# A Nanobody at a Mixed Nonpolar and Charged Site on a DUF2867 Protein

## The chemical problem

The target is a DUF2867 domain-containing protein from *Janthinobacterium*, and the sequence used may be a single domain of it. The site is awkward because it asks for two kinds of chemistry at once. Nonpolar side chains, which favor greasy partners, lie close to acidic and basic ones, which need opposite charges or hydrogen bonds. The binder, a nanobody, must satisfy both from a few short loops.

Nothing here was measured in a laboratory: the structures and the effects on binding are all computational predictions.

Target sequence: MQAITFKARKAGLPPQAAIAPLYQGSDLADAYVVALPNAQAASMDMESLANALFGSQPGWAQKLMVLRDAIVARFGIKTATELTQGGGGRVGIFRIYAVTADEIIVGEDDSHLDFRLSMLRSPHDGAHGSLTLASAVHCHNWLGRAYIMVIRPFHKLIVRHTLSRAARRGFS

Starting nanobody sequence: DVQLQASGGGSVQAGGSLRLSCVASQNINSFFSMGWYRQVPGSQRERVALISSDGTEYAGSVEGRFTISRDNAKNSIYLQMNNLKPEDSAVYYCRASTPLFYWGQGTQVTVSS

Residues are numbered sequentially along each chain, not by an antibody scheme. On the target, Ile19, Pro21, Leu22, Ala98 and Ile105 supply nonpolar surface, with Tyr97 beside them. Asp109 and Asp114 bring negative charge, Arg95 and Arg116 positive charge, and His138, His140, Asn141 and Trp142 a mixed edge.

In the starting model, the nanobody's third loop, CDR3, spans most of this surface, from Arg95 through Phe101. Phe32 in CDR1 and Asp54 in CDR2 reach the target's Arg95, while framework residues Tyr37, Gln44, Arg45 and Arg47 line the edge. This design is the first baseline. Each candidate is compared with the baseline of its moment and replaces it only if it ranks higher.

## The CDR3 tip and its CDR1 neighbour

The first candidate combines phenylalanine 32 to asparagine with proline 99 to phenylalanine. In the baseline, Phe32 rests against the target's Arg95 and Tyr97. Pro99 touches Tyr97 and Ala98, and its backbone hydrogen-bonds to Arg116. The pair is predicted to bind far worse, so the baseline stands. The model finds no dependable placement for the binder, leaving no new contacts to read. One plausible factor is that asparagine puts a polar group where an aromatic ring met Tyr97, but the two mutations cannot be separated.

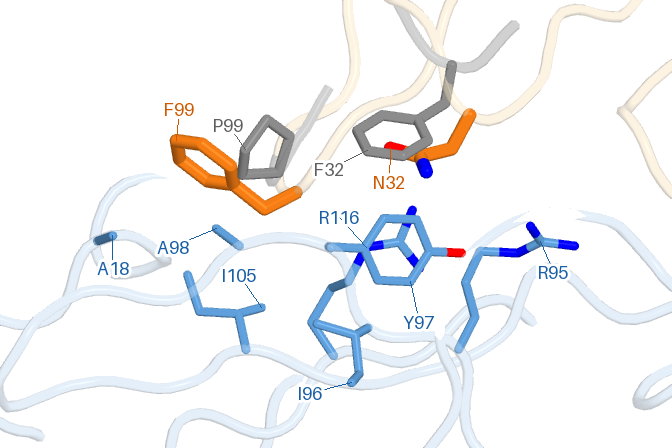
Phenylalanine 32 to asparagine and proline 99 to phenylalanine, with the old side chains gray, the new ones orange and target residues including Arg95, Tyr97, Ala98 and Arg116 blue. Dashes in these pictures mark polar contacts in a single prediction; a bond that most other predictions lack is treated as absent in the text.

The second candidate carries arginine 95 to isoleucine, proline 99 to glycine and leucine 100 to aspartate. The binder's Arg95 forms salt bridges with Asp109 and Asp114, although it also sits near the like-charged Arg116. Pro99 has the contacts just described, and Leu100 lies against Ile19, Pro21 and Leu22. This candidate ranks far lower and is dropped, again without a trustworthy pose. The likely reason is mismatched chemistry: isoleucine cannot pair with the aspartates, and aspartate brings charge to a nonpolar patch.

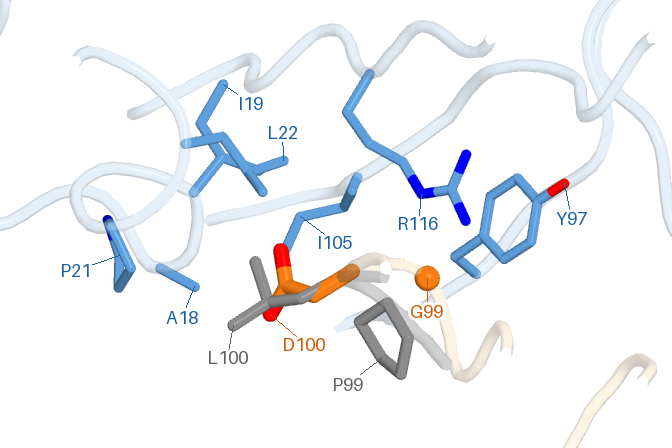
Proline 99 to glycine and leucine 100 to aspartate, laid onto the earlier design's pose, near Ile19, Pro21, Leu22, Tyr97 and Arg116.

Next come threonine 98 to serine and phenylalanine 101 to glutamine. Thr98 hydrogen-bonds to Arg116 through its backbone, while the Phe101 ring contacts Leu22, Asp114, Arg116 and His138. Together the mutations are predicted to destabilize the complex severely, and the baseline is kept. No interface can be read with confidence. Glutamine lacks the nonpolar ring that met Leu22, which may contribute, though the serine changes at the same time.

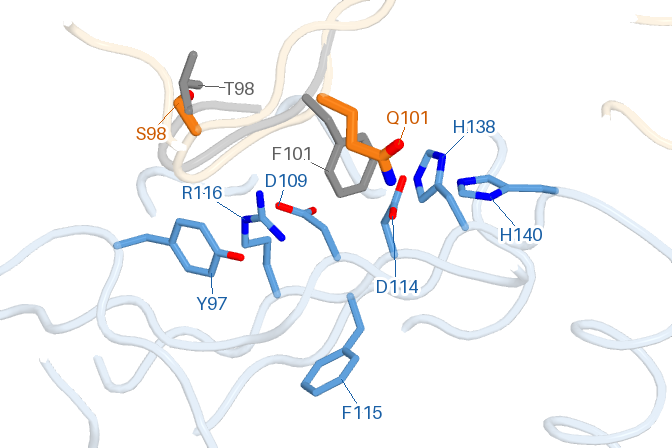
Threonine 98 to serine and phenylalanine 101 to glutamine, laid onto the earlier design's pose, near Asp114, Phe115, Arg116 and His138.

## Across CDR1, CDR2 and the leucine contact

Another candidate pairs phenylalanine 32 to leucine with serine 52 to asparagine. Phe32 touches the target's Arg95 and Tyr97; Ser52 has no steady contact. The prediction places this candidate level with the baseline, so the pair is tolerated but not carried forward. Leu32 keeps Tyr97 and loses Arg95, which Asn52 now only grazes. Nearby, Ser33 and Arg47 gain hydrogen bonds to Asp109, while Pro99 loses Ala98 and Leu100 its backbone bond to Arg116. Leucine is still nonpolar, which may be why the contact with Tyr97 survives.

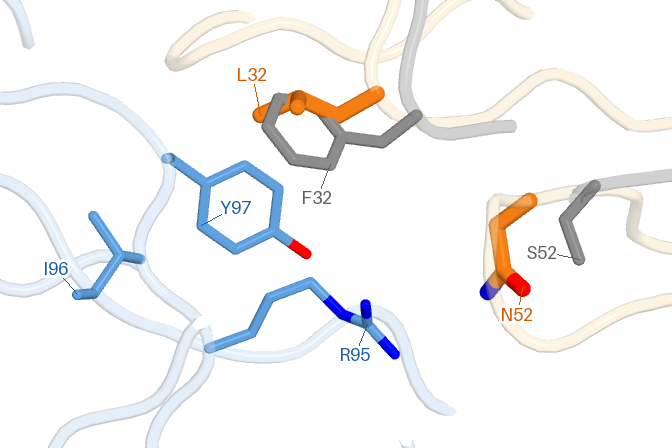
Phenylalanine 32 to leucine and serine 52 to asparagine, near the target's Arg95, Ile96 and Tyr97.

Three mutations then arrive together: aspartate 54 to serine, glutamate 57 to aspartate and threonine 98 to glycine. Asp54 forms a salt bridge with the target's Arg95, Glu57 touches nothing steadily, and Thr98 offers its backbone bond to Arg116. The combination is predicted to be highly damaging and is set aside. The binder has no settled position in the model. Serine cannot replace the negative charge facing the target's Arg95, a possible cause, but the candidate does not isolate it.

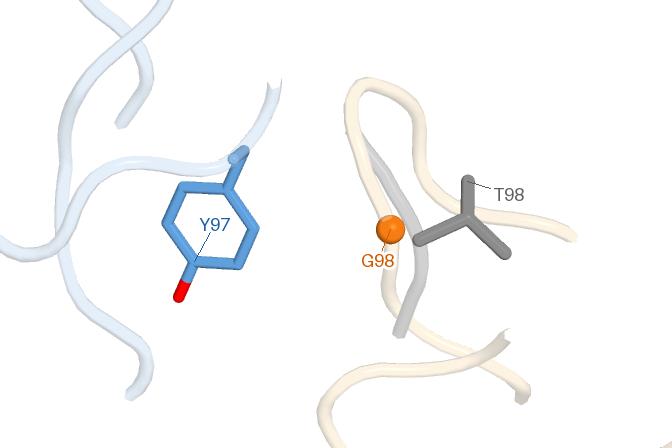
Threonine 98 to glycine, near the target's Tyr97.

Leucine 100 to tyrosine is tried alone. The leucine sits against Ile19, Pro21 and Leu22, with a backbone hydrogen bond to Arg116. The candidate comes out far behind in the prediction, and the baseline is unchanged. Here the loss belongs to one mutation, although the model gives no reliable new contacts. Tyrosine is larger and carries a polar hydroxyl, so it probably suits this small nonpolar patch poorly.

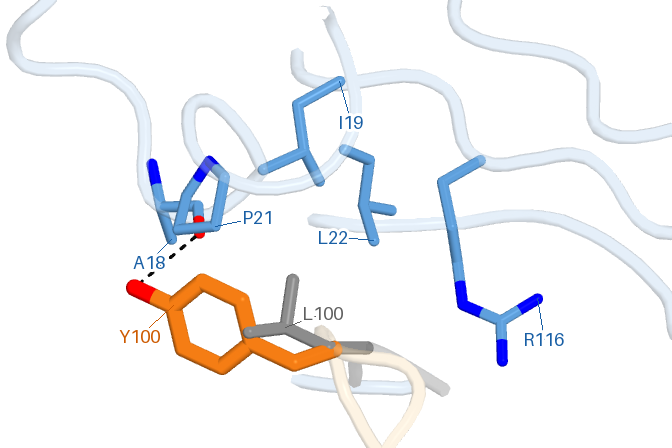
Leucine 100 to tyrosine, near Ala18, Ile19, Pro21, Leu22 and Arg116.

## From the acidic strands to the nonpolar patch

The next candidate joins serine 33 to glutamate, arginine 95 to lysine and proline 99 to isoleucine. Ser33 makes only slight contact with Asp109; the binder's Arg95 bridges Asp109 and Asp114; Pro99 touches Tyr97 and Ala98. The trio is predicted to bind better, and all three mutations enter the new baseline. Lys95 keeps both salt bridges. Ile99 now meets Ala18, Ala98 and Ile105 and retains its backbone bond to Arg116, while Phe101 gains Phe115. There are costs: Ser97 loses its bond to Arg116, Leu100 loses Ile19 and its backbone bond, and Glu33 sits near the like-charged Asp109. Isoleucine's added nonpolar contact is a reasonable explanation for the gain, but no single mutation can claim it.

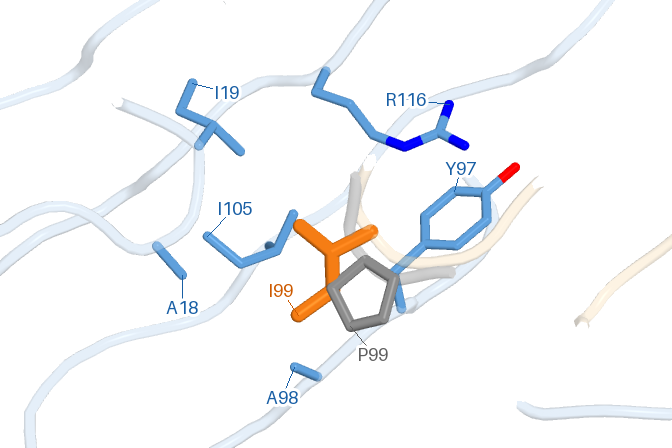
Proline 99 to isoleucine, near Ala18, Ile19, Tyr97, Ala98, Ile105 and Arg116.

On this baseline, phenylalanine 101 to tyrosine is tested alone. Phe101 touches Leu22, Asp114, Phe115, Arg116 and His138. The mutation is predicted to bind worse, and phenylalanine stays. Tyr101 keeps every neighbour except Phe115, while Ile99 regains Tyr97 and loses Ala18. The added hydroxyl, a polar group, is probably less welcome beside the nonpolar residues.

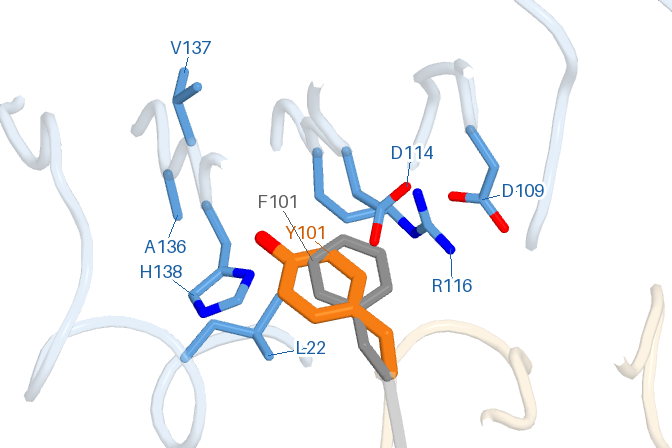
Phenylalanine 101 to tyrosine, near Leu22, Asp114, Arg116 and His138.

A broader candidate brings threonine 98 to glutamine, leucine 100 to phenylalanine and phenylalanine 101 to tryptophan. The old residues supply, in turn, a backbone bond to Arg116, contact with Pro21 and Leu22, and the ring contacts around Phe115. The set ranks lower than the baseline and is not adopted. All three positions nevertheless keep their listed partners. The visible losses lie elsewhere, between Ile99 and Ala18 and between the binder's Trp103 and His140. Two larger side chains may crowd the loop, but the contacts do not settle the matter.

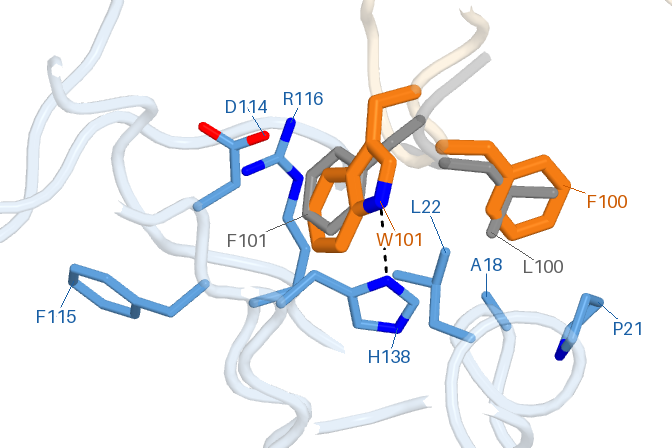
Leucine 100 to phenylalanine and phenylalanine 101 to tryptophan, near Pro21, Leu22, Phe115, Arg116 and His138.

Aspartate 54 to lysine, lysine 95 to tyrosine and phenylalanine 101 to tryptophan form the following candidate. Asp54 here makes only faint contact with the target's Gly87, Lys95 bridges Asp109 and Asp114, and Phe101 keeps its ring contacts. The combination is predicted to destabilize the complex strongly, leaving the baseline in place. The pose is too uncertain to interpret. Tyrosine lacks the positive charge that paired with the aspartates, which likely hurts, though its share is unknown.

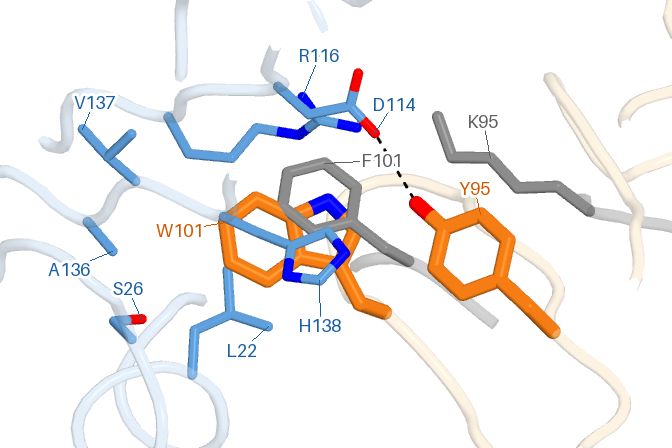
Lysine 95 to tyrosine and phenylalanine 101 to tryptophan, near Leu22, Asp114, Arg116 and His138.

## CDR2 and the charged centre

Leucine 50 to tryptophan changes a CDR2 residue that has no steady contact with the target. The single mutation comes out ahead in the prediction and joins the baseline. Trp50 still does not touch the target steadily. Instead, Arg47 gains contact with Asp110, and Ile99 with Ile19. The benefit therefore appears indirect, perhaps because a bulkier side chain alters its surroundings within the binder; the contacts do not show how.

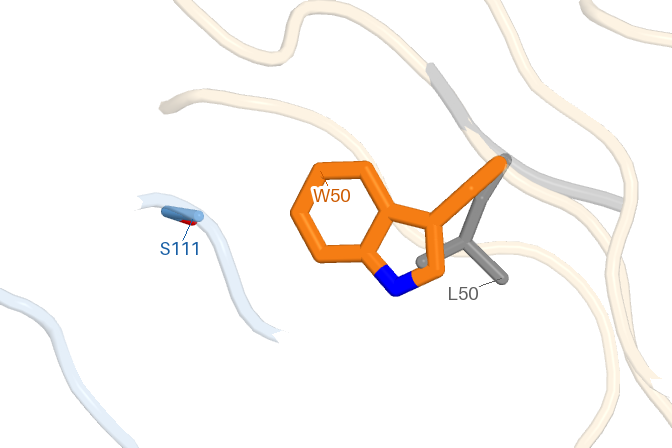
Leucine 50 to tryptophan, with the target's Ser111 drawn.

The next candidate combines phenylalanine 32 to tyrosine, glutamate 33 to glutamine and lysine 95 to arginine. Phe32 touches Tyr97, Glu33 lies near the like-charged Asp109, and Lys95 bridges both aspartates. Together they are predicted to bind worse, so none is kept. Tyr32 retains Tyr97, Gln33 lightly meets Asp109 and Asp114, and the new Arg95 bridges only Asp114. The whole pose also shifts: Gln44 leaves Asn141 and Trp142 for the target's Arg145, where Arg45 gains a backbone bond, and Tyr37 bonds to His140. Removing the like charge at position 33 does not rescue the set, and the contacts do not identify which mutation is responsible.

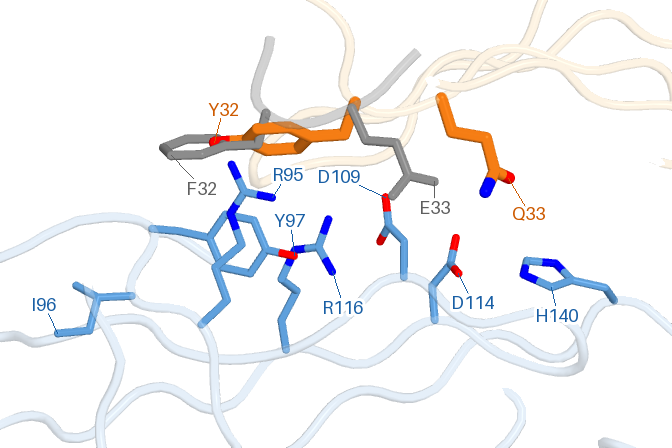
Phenylalanine 32 to tyrosine and glutamate 33 to glutamine, near the target's Arg95, Tyr97, Asp109 and Asp114.

Aspartate 54 to serine returns, now with lysine 95 to histidine. In this baseline, Asp54 forms a salt bridge with the target's Arg95 and a hydrogen bond to the backbone of Gly87; Lys95 bridges Asp109 and Asp114. The pair is predicted to be severely damaging and is rejected. Ser54 has no steady contact, while His95 touches Asp109 and hydrogen-bonds to Asp114. Ser97 gains a bond to Arg116, but Gln44 loses one to Trp142, Arg47 loses Asp110, and Ile99 loses Ala18. Weaker charge pairing is the likely common thread, since serine is neutral and histidine is often uncharged.

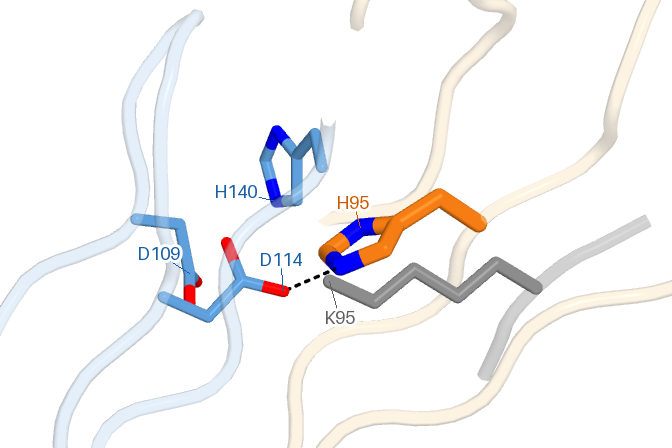
Lysine 95 to histidine, near Asp109, Asp114 and His140.

Aspartate 54 to glutamate, serine 97 to proline and phenylalanine 101 to tyrosine make up another candidate. Asp54 holds the contacts just named, Ser97 hydrogen-bonds to Asp109, and Phe101 touches Leu22, Phe115 and their neighbours. The trio ranks far below the baseline, which remains. No placement is clear enough to describe. Proline's side chain cannot hydrogen-bond to Asp109, one possible contributor among three.

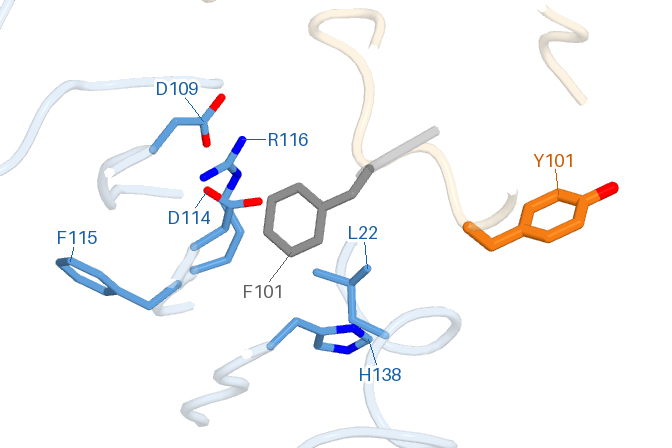
Phenylalanine 101 to tyrosine, laid onto the earlier design's pose, near Leu22, Asp114, Phe115, Arg116 and His138.

## The aspartate pair and the CDR3 tip

Serine 52 to threonine is joined by serine 97 to asparagine. Ser52 makes marginal contact with the target's Arg95, and Ser97 hydrogen-bonds to Asp109. The pair is predicted to stabilize the complex, and both mutations enter the baseline. Thr52 has no steady contact, but Asn97 bonds to both Asp109 and Asp114. Tyr37 gains a bond to His140, which Lys95 also touches. In exchange, Lys95 gives up its salt bridge to Asp109, and Ile99 its contacts with Ala18 and Ile19. Asparagine's larger polar side chain plausibly helps it engage both aspartates, though threonine's share is untested.

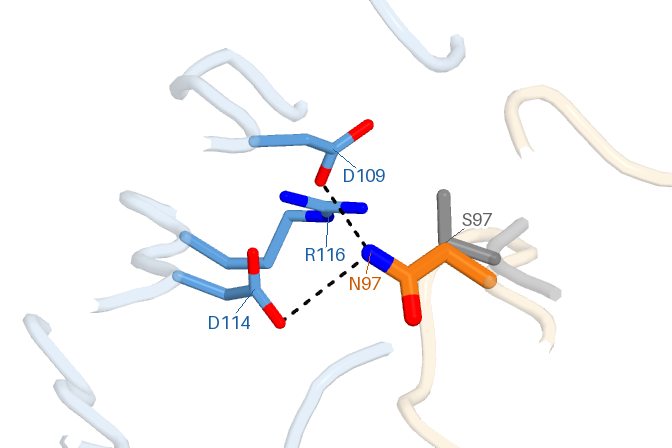
Serine 97 to asparagine, near Asp109, Asp114 and Arg116.

From this baseline, asparagine 97 to threonine is paired with phenylalanine 101 to tyrosine. Asn97 bonds to both aspartates, and Phe101 keeps its contacts from Leu22 to His138. The candidate is predicted to bind far worse and goes no further. Thr97 keeps Asp109 but loses the bond to Asp114. Tyr101 gains a hydrogen bond to His138 yet loses Phe115, while Arg47 loses its bond to Ser111 and Lys95 its contact with His140. The new bond evidently does not offset the other changes in the model.

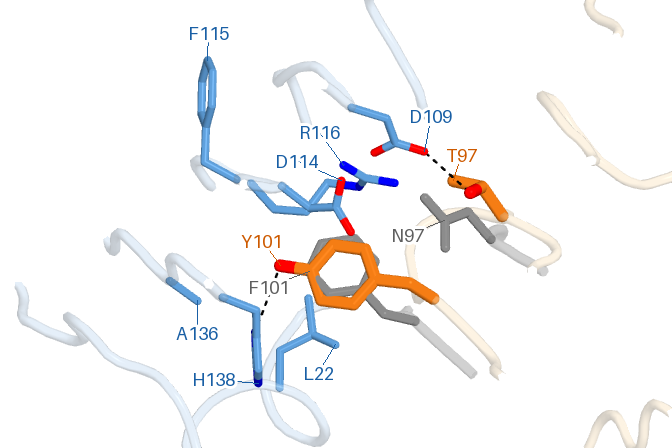
Asparagine 97 to threonine and phenylalanine 101 to tyrosine, near Asp109, Asp114, Phe115, Arg116 and His138.

Glutamate 57 to aspartate now stands alone. Glu57, in CDR2, has no steady contact with the target. The mutation ranks about even with the baseline; it is tolerated, but glutamate is retained. Asp57 makes no steady contact either. An acidic residue replaces another away from the interface, so little change is unsurprising.

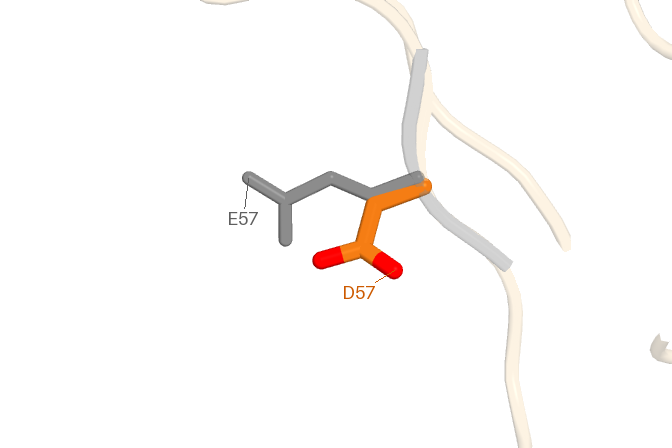
Glutamate 57 to aspartate, with no target residue close enough to be drawn.

Isoleucine 99 to tyrosine is combined with leucine 100 to aspartate. Ile99 touches Ala98 and Ile105 and holds its backbone bond to Arg116, while Leu100 meets Pro21 and Leu22. The pair is predicted to destabilize the complex greatly, and the baseline survives. The model offers no firm pose. A charged aspartate facing Pro21 and Leu22 is a likely problem, but tyrosine's part cannot be separated.

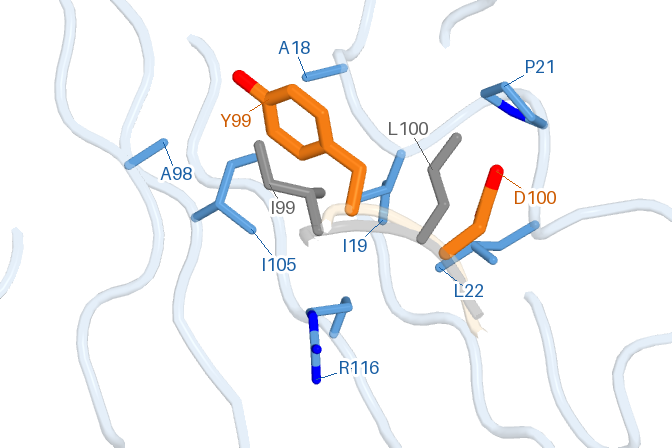
Isoleucine 99 to tyrosine and leucine 100 to aspartate, laid onto the earlier design's pose, near Ile19, Pro21, Leu22, Ala98 and Ile105.

## The resulting complex

The overall best is the baseline that includes threonine 52 and asparagine 97. It differs from the start at six positions, with Glu33, Trp50, Thr52, Lys95, Asn97 and Ile99, and is predicted to bind far better.

Final nanobody sequence: DVQLQASGGGSVQAGGSLRLSCVASQNINSFFEMGWYRQVPGSQRERVAWITSDGTEYAGSVEGRFTISRDNAKNSIYLQMNNLKPEDSAVYYCKANTILFYWGQGTQVTVSS

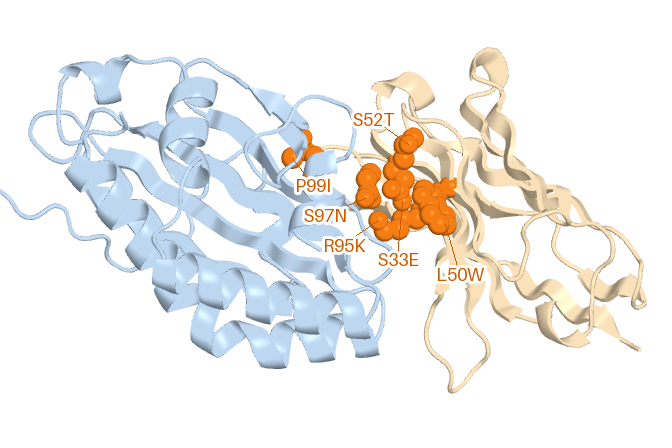
The whole final complex, with the target pale blue, the binder pale orange and the side chains that differ from the start shown as orange spheres.

## What this target wants from a binder

The predictions favor a CDR3 that divides its work. At position 100, leucine suits Pro21 and Leu22: tyrosine alone is strongly disfavored, and the groups containing aspartate or phenylalanine also fall behind. At 101, phenylalanine is the best choice tried. Tyrosine alone costs predicted affinity, and no group with tyrosine, tryptophan or glutamine there succeeds. Isoleucine at 99 adds nonpolar contact, but its benefit was seen only alongside other mutations.

Facing Asp109 and Asp114, the predictions favor a positively charged residue at 95 and a hydrogen-bonding one at 97. Lysine and asparagine serve in the final model, though neither was isolated. Replacing the basic residue at 95 with isoleucine, tyrosine or histidine accompanied large predicted losses, always with other mutations present. Threonine 98 contributes a backbone bond to Arg116, and none of the groups that changed it ranked higher.

Elsewhere, a nonpolar residue at 32 seems adequate for Tyr97, since leucine was tolerated in a pair. Keeping aspartate 54 is prudent: every group that altered it fell far behind, although its contacts vary and the final model shows no steady one. Tryptophan 50 is favored on its own evidence despite lacking direct contact, whereas position 57 accepts either acidic residue. Glutamate 33 remains a puzzle, because it belongs to a favorable trio yet sits near Asp109. The framework edge, Tyr37, Gln44, Arg45, Arg47 and Trp103, was never mutated; its many modelled contacts with the region from Asp110 to Leu143 argue for leaving it intact.

Above all, the predictions advise against placing charge on the nonpolar patch, removing positive charge opposite the aspartates, or assuming that an extra hydrogen bond repays a lost nonpolar contact.